How does a binder grip a site where greasy side chains are scattered among polar loops? On the ribonuclease P protein component of Candidatus Atelocyanobacterium thalassa, the site combined aromatic rings on strands with aliphatic residues and exposed backbone in loops. Covering nonpolar surface is generally favorable, but backbone that loses its water needs a new hydrogen-bond partner.

The target sequence: MGLPKNNRLRHYKAFKSVYKRGECYQSSQFIMHSLFDTNKNHQILPTQFGISISQKVSKKAIVRNYLKRQVKSVIRTFLPKIVSGYQVVIVVKKQPQVCQYNIFLREIKELLINAKIVYGY

The starting binder, a nanobody: QVQLVESGGGLVQAGASLRLSCAASGSLLSAPNFVLGWYRQAPGKQRELVAAIYTHTGIINYADSVKGRFTISRDRAKNMVYLQMNSLKPEDTAVYYCNFNAYVRGRNYDSWGQGTQVTVSS

In silico complex, binder last:
């Protein structure tokens, strides 16, 4: 159900770095921040994703967990075509109703393409 | 896999210029992202980064000690990587290695050339 271990952005310092230094992309449902990792070891690492959902989106944990799972499911469908070396944070915007999976799929695809994080589309 | 063959090393005087070449070949050169780089190792010291180019973004990193003097470049059509070394110093004396690094289909690939000696006399 979750993302592969190597594709998870885990450290809160990494989230801060992506917010501070990354490029910002927007859609109706999401804000995506992406940072290409040029660490001093020059080793390319797998692209890592973090998902941020505030209580302002929903006070109900069950709703926030559902949204997070949907975003992870969408990301998994693109993993075979993901360009390595990025750190990405996807912020879920406040929504009047929980959106359908196909809307999440379309918007996240467009964000990844615009950020040049996927290839072959 | 990727094969790397360096050339262009030699003995030069301080202040001179030298251009290193690295011929790359192999199927992983078609990967969507990889790093091509130059490292060097002086006697009794650890291998250190000199310059690297990230092929997806075009970002180039240099070691502080070579900034402004060295330039890494790539000829994509010929699969060549170059290191133009200007204003050489005795401290630049080392074996210089070409490097390829990629993460493809869950695997890290890290390939090295045989190295080429650069000696800078005072």
């Amino acid at each position: 159900m979750g993302l592969p271990k190597n594709n998870r952005l885990r450290h809160y310092k990494a989230f801060k770095s992506v917010y501070k230094r990354g490029e910002c992309y927007q859609s109706s449902q999401f804000i995506m921040h992406s940072l290409f990792d040029t660490n001093k070891n020059h080793q390319i690492l797998p692209t890592q994703f973090g998902i941020s959902i505030s209580q302002k989106v929903s006070k109900k944990a069950i709703v926030r967990n559902y949204l997070k799972r949907q975003v992870k499911s969408v990301i998994r469908t693109f993993l075979p075509k993901i360009v390595s070396g990025y750190q990405v944070v996807i912020v879920v915007k406040k929504q009047p109703q929980v959106c359908q999976y196909n809307i999440f799929l379309r918007e996240i695809k467009e964000l990844l393409i615009n950020a040049k994080i996927v290839y072959g589309y | 896999q990727v094969q790397l063959v360096e050339s262009g090393g030699g003995l030069v005087q301080a202040g001179a210029s030298l251009r290193l070449s690295c011929a790359a070949s192999g199927s992983l050169l078609s990967a969507p992202n990889f790093v091509l780089g130059w490292y060097r190792q002086a006697p009794g010291k650890q291998r250190e980064l000199v310059a690297a180019i990230y092929t997806h973004t075009g970002i180039i990193n240099y070691a502080d000690s070579v900034k402004g003097r060295f330039t890494i470049s790539r000829d994509r059509a010929k699969n060549m990587v170059y290191l133009q070394m200007n204003s050489l110093k005795p401290e630049d004396t080392a074996v210089y290695y070409c490097n390829f690094n990629a993460y493809v289909r869950g695997r890290n690939y890290d390939s090295w050339g045989q190295g080429t000696q650069v000696t800078v006399s005072s």

Every structure and outcome here was computed, so the effects on binding are plausible guesses from a model, with no measurement behind them. Residues are numbered sequentially along each chain, without an antibody numbering scheme.

At the start, the binder's CDR2 loop lay against target Phe36, Thr38 and Tyr86, while CDR1 reached target Val83 and Tyr119. CDR3 hydrogen-bonded to target Ile44 and Ser84. Each mutant was made from the baseline, meaning the best design so far, and every edited residue belonged to the binder.

The first mutant changed Thr57 to Tyr and Asn108 to Gly. Thr57 had rested on target Phe36, while Asn108 grazed target Gln43 and Ile44. Given these edits, the model expected diminished binding. Tyr57 kept the Phe36 contact and added a hydrogen bond to target Tyr86, while Gly108 made no lasting contact. Glycine may have loosened CDR3 enough to outweigh the new bond.

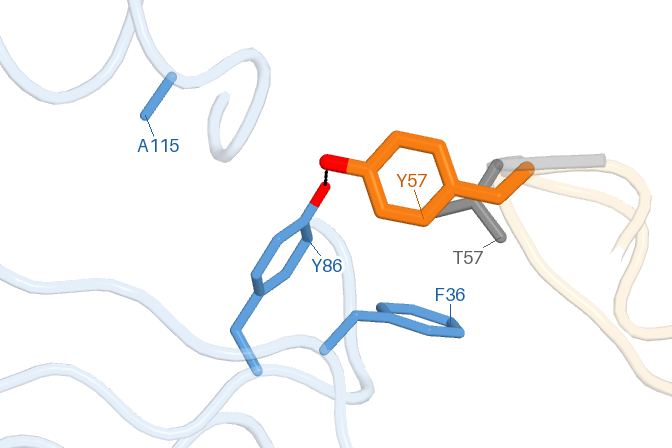
Thr57 to Tyr, with the old side chain gray, the new one orange, and target Phe36, Tyr86 and Ala115 blue. Each close-up shows one of several predicted models, with close polar atoms joined by dashes; a bond that most other predictions lack is treated as absent in the text.

Next came His56 to Lys, Thr57 to Pro, Ile59 to Glu and Asn108 to Glu. His56 had hydrogen-bonded to target Tyr86 and the Lys116 backbone, and Ile59 had touched target Thr38. Predicted affinity went down sharply. The model could not place this binder reliably, perhaps because three new charges suited a partly nonpolar surface poorly.

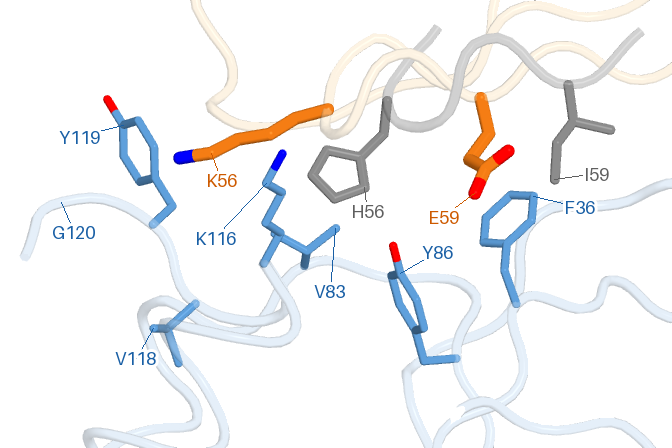
His56 to Lys and Ile59 to Glu, with target Phe36, Tyr86 and Lys116.

Asn33 to Thr was paired with Thr57 to Pro. Both old residues had touched target Phe36, and Asn33 also met target Val83 and bonded to the Ser84 backbone. This mutant was expected to bind more tightly, and it became the baseline. Thr33 sat against Val83 and Ser84, Pro57 stayed on Phe36, and binder Asn108 gained a hydrogen bond to the target's Ile44 backbone. Proline may have steadied CDR2, though neither edit was tested alone.

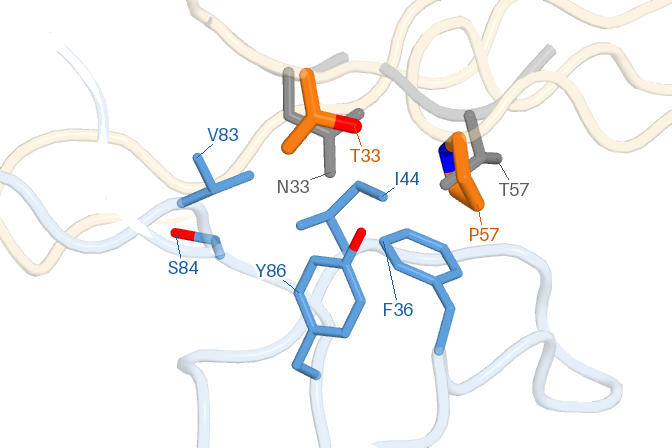
Asn33 to Thr and Thr57 to Pro, with target Phe36, Val83 and Ser84.

Tyr54 to Pro and Pro57 to Trp changed two neighbors of target Phe36. Tyr54 had also covered target Thr38, His42 and Ile44, hydrogen-bonding to the histidine. The pair was worth a look because it severely impaired predicted binding. No dependable arrangement emerged. Proline probably could not fill the space left by the tyrosine ring, and tryptophan may have crowded the loop.

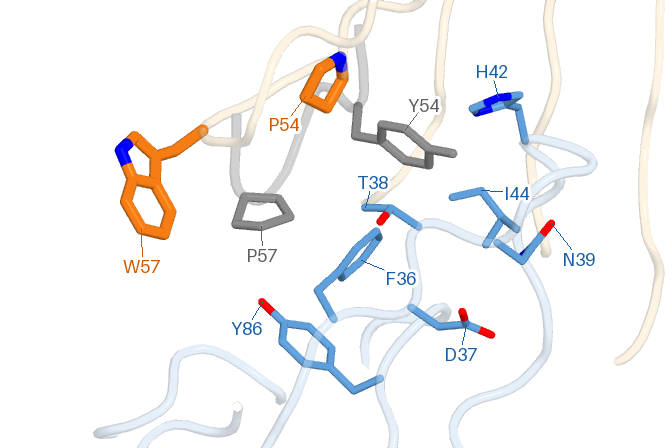
Tyr54 to Pro and Pro57 to Trp, overlaid on the baseline pose, with target Phe36, Thr38 and His42.

Another mutant combined Ala52 to Tyr, Tyr54 to Arg, Asn61 to Tyr and Asn108 to His. Ala52 and Asn61 had only brushed target His42, a partner of Tyr54, while Asn108 held the target's Ile44 backbone. In this model, the edits appeared to leave the nanobody far worse at binding. Its position was uncertain, so crowding by the new rings and loss of the old one were only possible explanations.

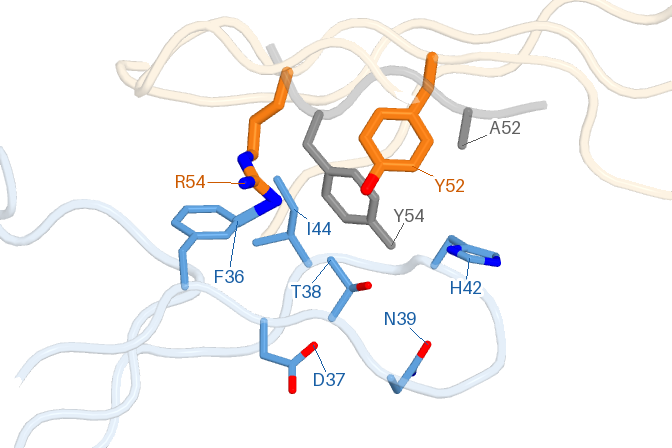
Tyr54 to Arg and Ala52 to Tyr, with target Phe36, Thr38 and His42.

Pro57 to Val came with Asn101 to Gln. Pro57 had lain on target Phe36, and Asn101 had touched target Gln43 and bonded to the Ile44 backbone. After these edits, the binder showed a loss in computed affinity. Both replacements kept those contacts, but binder Asn108 lost its bond to Ile44. The longer glutamine may have displaced it, or valine may have relaxed CDR2.

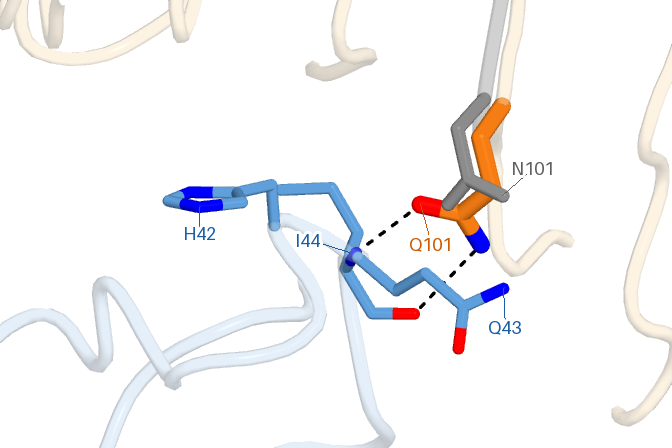
Asn101 to Gln, with target His42, Gln43 and Ile44.

Pro32 to Arg, Tyr54 to Asp, Ile59 to Leu and Asn61 to Ile followed. Pro32 had leaned on target Tyr119, and the others had gathered around target Thr38. Given this set, the model expected greatly diminished binding. It found no convincing fit, plausibly in part because a small, charged aspartate was a poor cover for target Phe36 and Ile44.

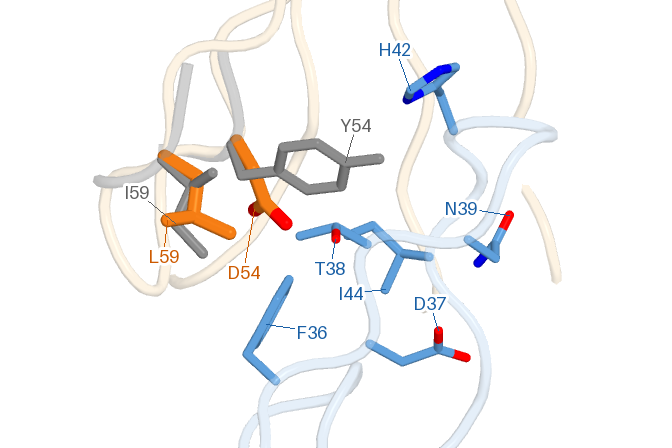
Tyr54 to Asp and Ile59 to Leu, overlaid on the baseline pose, with target Phe36, Thr38 and Ile44.

Phe34 to Leu was joined by Tyr103 to Asn. Phe34 had skimmed target Ile44, whereas Tyr103 lay across target Ile44, Leu45, Pro46 and Ser84. Predicted affinity went down. Asn103 added a bond to the Ile44 backbone but let go of Leu45, Leu34 had no stable contact, and binder Thr33 shifted toward target Phe36 and Ile44. CDR1 may have been reshaped, but the contacts did not single out either edit.

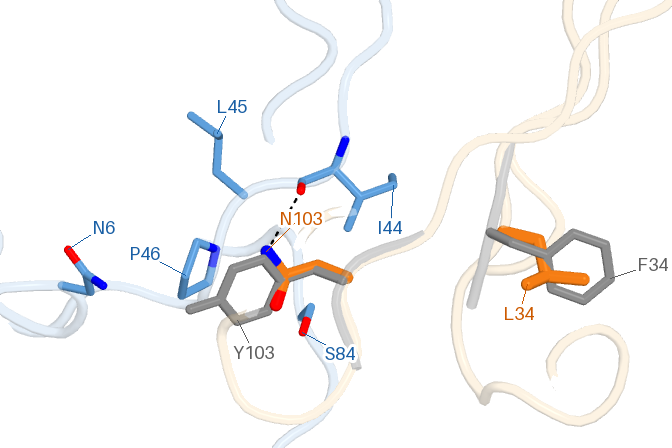
Tyr103 to Asn and Phe34 to Leu, with target Ile44, Leu45, Pro46 and Ser84.

Pro57 to Ile and Tyr103 to Ile altered contacts with target Phe36 and the target's Ile44 loop, respectively. This mutant was expected to bind far less tightly than the baseline. Its placement was unresolved. Isoleucine branches close to the backbone, which might have strained either binder loop despite its suitably greasy character.

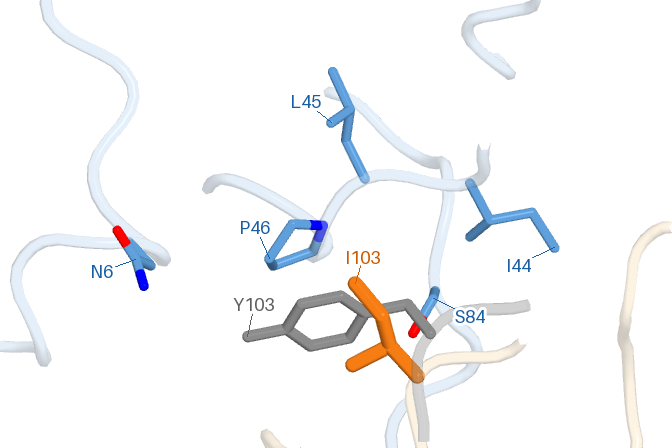
Tyr103 to Ile, with target Ile44, Leu45, Pro46 and Ser84.

Tyr54 to Glu and Ile59 to Val replaced two residues that had shared target Phe36 and Thr38. The combination merited a look because it badly impaired modelled binding. No trustworthy complex was produced. Burying a carboxylate against nonpolar surface is costly, and the shorter valine probably offered no compensation.

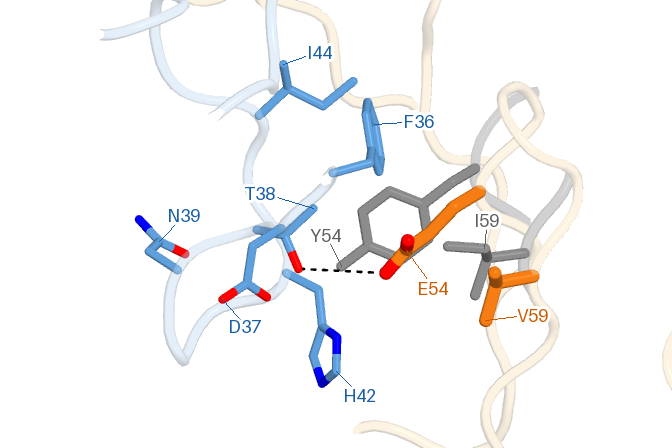
Tyr54 to Glu and Ile59 to Val, with target Phe36, Thr38 and His42.

Tyr54 to Val and His56 to Tyr changed the residues that had hydrogen-bonded to target His42, Tyr86 and Lys116. In the model, the nanobody appeared much worse at binding. Val54 reached only target Phe36, and Tyr56 only target Val83. All those hydrogen bonds were gone, suggesting that nonpolar contact alone could not replace the original reach and polar groups.

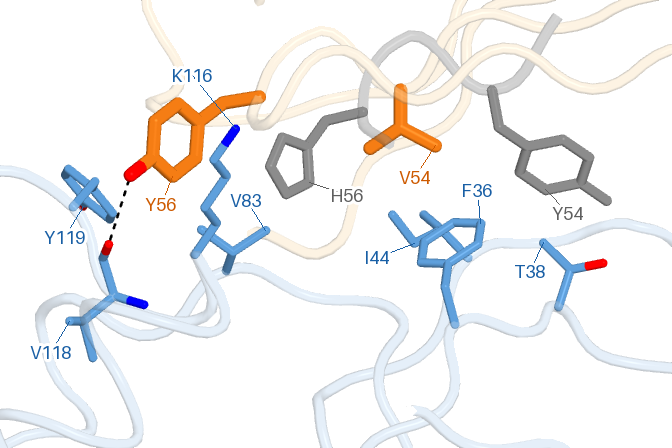
Tyr54 to Val and His56 to Tyr, with target Phe36, Val83 and Lys116.

His56 to Trp and Tyr103 to Trp enlarged the rings facing target Tyr86 and the target's Ile44 loop. Afterward, the binder showed a large loss in predicted affinity. Trp56 kept the bond to the target's Lys116 backbone but traded Tyr86 for target Val83 and Tyr119. Trp103 retained only target Pro46. The bigger rings may have been too bulky to seat properly.

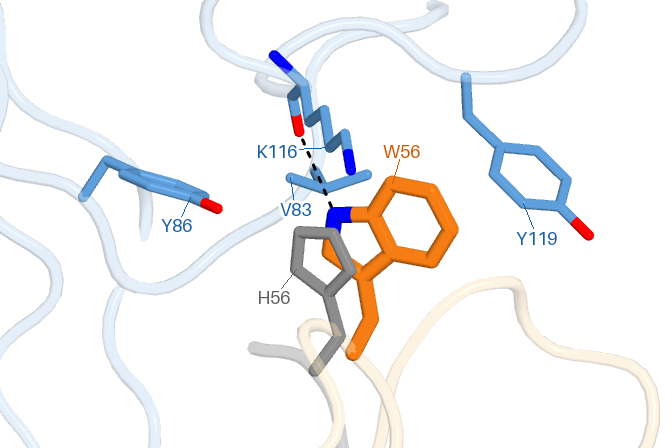
His56 to Trp, with target Val83, Tyr86, Lys116 and Tyr119.

The next mutant carried Ala31 to His, Thr33 to Asn, His56 to Arg and Ile59 to Glu. Ala31 had no regular partner, while the others had met target Val83, Tyr86 and Phe36, respectively. Given these edits, the model expected much weaker binding. It could not settle on a complex. Charges at 56 and 59 were again suspects, though neither was isolated.

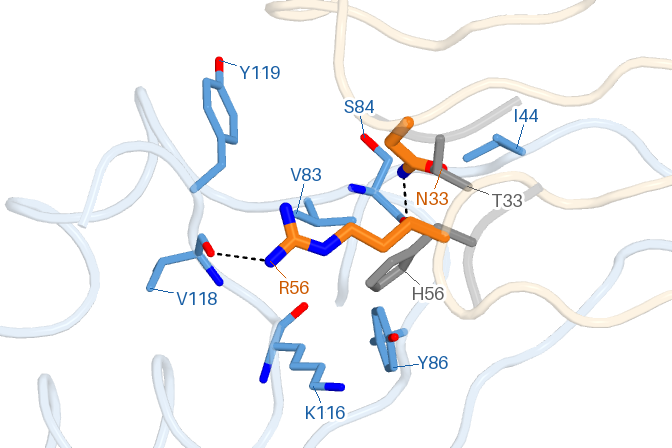
His56 to Arg and Thr33 to Asn, with target Val83, Ser84, Tyr86 and Lys116.

Val35 to Ala and Tyr103 to Asn shrank two side chains that had pressed on target Ile44. Predicted affinity went up, and both edits entered the baseline. Ala35 only grazed Ile44, while Asn103 covered target Ile44, Leu45 and Pro46 and kept its own backbone bond to target Ser84. Binder Tyr54 now bonded to the backbone of target His42. Since Asn103 had fared worse alongside Leu34, its partner edit evidently mattered, and alanine may have given the target loop room to settle.

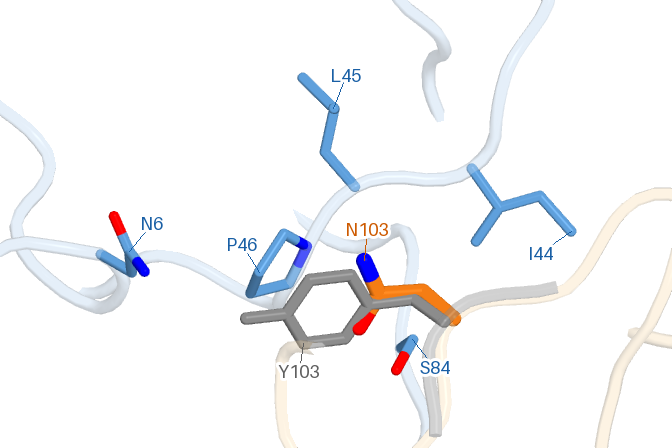
Tyr103 to Asn, with target Ile44, Leu45, Pro46 and Ser84.

Thr33 to Ser accompanied Asn103 to Arg. Thr33 had rested on target Val83 and Ser84, and Asn103 on the target's Ile44 loop. This mutant was predicted to bind less tightly than the baseline. Arg103 gained a bond to the Ile44 backbone, and binder Tyr39 gained one to the target's Asn41 backbone, but Ser33 made only glancing contacts. Losing threonine's methyl group or confining a flexible arginine may have cost more than those bonds returned.

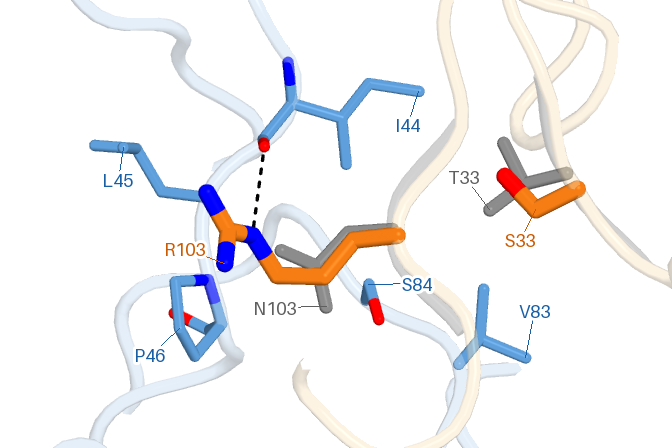
Asn103 to Arg and Thr33 to Ser, with target Ile44, Val83 and Ser84.

Thr33 to Asn, Phe34 to Ile, Ile59 to Met and Arg105 to Lys came together. Thr33 had touched target Val83 and Ser84, Phe34 had brushed target Ile44, Ile59 had met target Phe36, and Arg105 had no consistent partner. The set was worth a look because it improved predicted binding, and it became the baseline. Asn33 bonded to the Ser84 backbone, while the other edited positions changed little in their contacts. Binder Pro32 and Ala35 closed onto Val83 and Ile44, hinting at a better-seated CDR1, though no single edit could be credited.

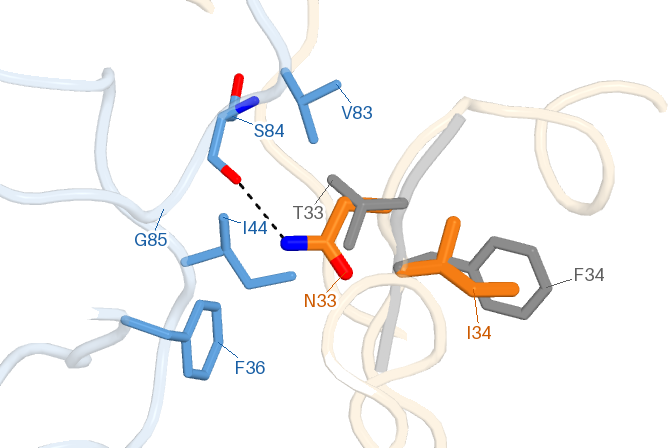
Thr33 to Asn and Phe34 to Ile, with target Ile44, Val83 and Ser84.

Met59 to Phe and Asn103 to Thr changed residues lying on target Phe36 and the target's Ile44 loop. In this model, they appeared to leave the nanobody worse at binding. Thr103 kept the loop contacts and added a bond to the Ile44 backbone, but Phe59 scarcely reached Phe36. A rigid ring may have fitted less readily than an aliphatic chain.

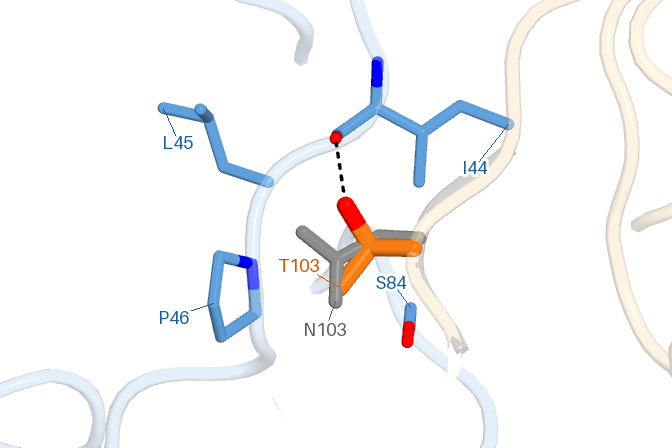
Asn103 to Thr, with target Ile44, Leu45, Pro46 and Ser84.

Another mutant combined Pro32 to Ala, Ala35 to Pro, Tyr54 to Phe and Pro57 to Thr. The old residues had together covered target Phe36, Thr38, Ile44, Val83 and Tyr119. After these edits, the binder showed a steep loss in computed affinity, and its position was unclear. Phenylalanine lacked the hydroxyl that presumably bonded to the target's His42 backbone, but three proline changes could equally have distorted the loops.

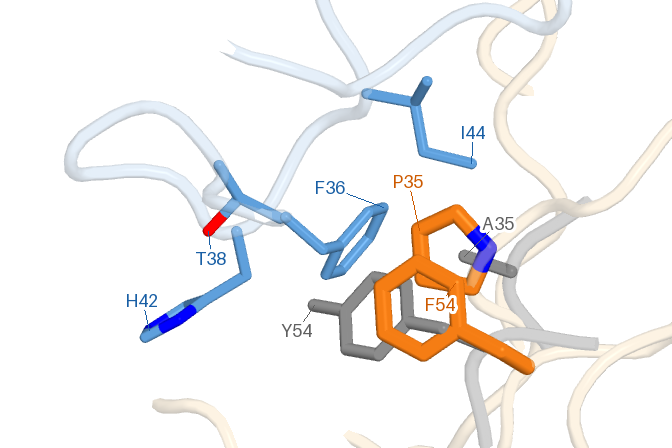
Tyr54 to Phe and Ala35 to Pro, overlaid on the baseline pose, with target Phe36, Thr38, His42 and Ile44.

The best design overall carried Phe34 to Ile, Val35 to Ala, Thr57 to Pro, Ile59 to Met, Tyr103 to Asn and Arg105 to Lys, with position 33 back at its original asparagine. It was predicted to bind far better than the starting nanobody, and its interface was modelled with confidence.

Its sequence: QVQLVESGGGLVQAGASLRLSCAASGSLLSAPNIALGWYRQAPGKQRELVAAIYTHPGMINYADSVKGRFTISRDRAKNMVYLQMNSLKPEDTAVYYCNFNANVKGRNYDSWGQGTQVTVSS

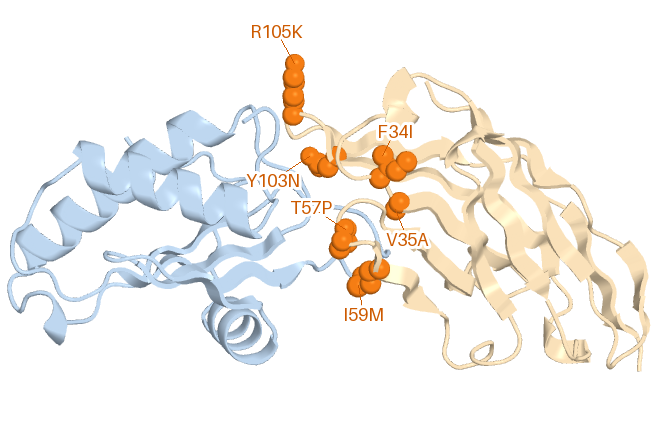
The final complex, with the target pale blue, the binder pale orange and side chains that differ from the start as orange spheres.

The predictions favored a binder that paired nonpolar contact with hydrogen bonds to the target's backbone. Binder Tyr54 covered target Phe36, Thr38 and Ile44 while bonding to the His42 backbone, and binder His56 bridged target Tyr86 and the Lys116 backbone. Every mutant replacing either ring fared far worse, though always with other edits present. Beside them, the favored design put proline at 57 and a flexible, nonpolar methionine at 59 against target Phe36.

Elsewhere, the predictions favored compact side chains. Binder Pro32 and Ala35 met target Val83 and Ile44, Asn33 and Asn101 bonded to target backbone, and Asn103, in company with Ala35, lay along the target's Ile44 loop. Framework Tyr39 and Leu49 supported target His42. The combinations to avoid were those that put charges at 54, 56 or 59, or tryptophans at 56, 57 or 103. An extra hydrogen bond was also a poor guide on its own, since several mutants gained one, gave up a contact elsewhere and lost predicted affinity.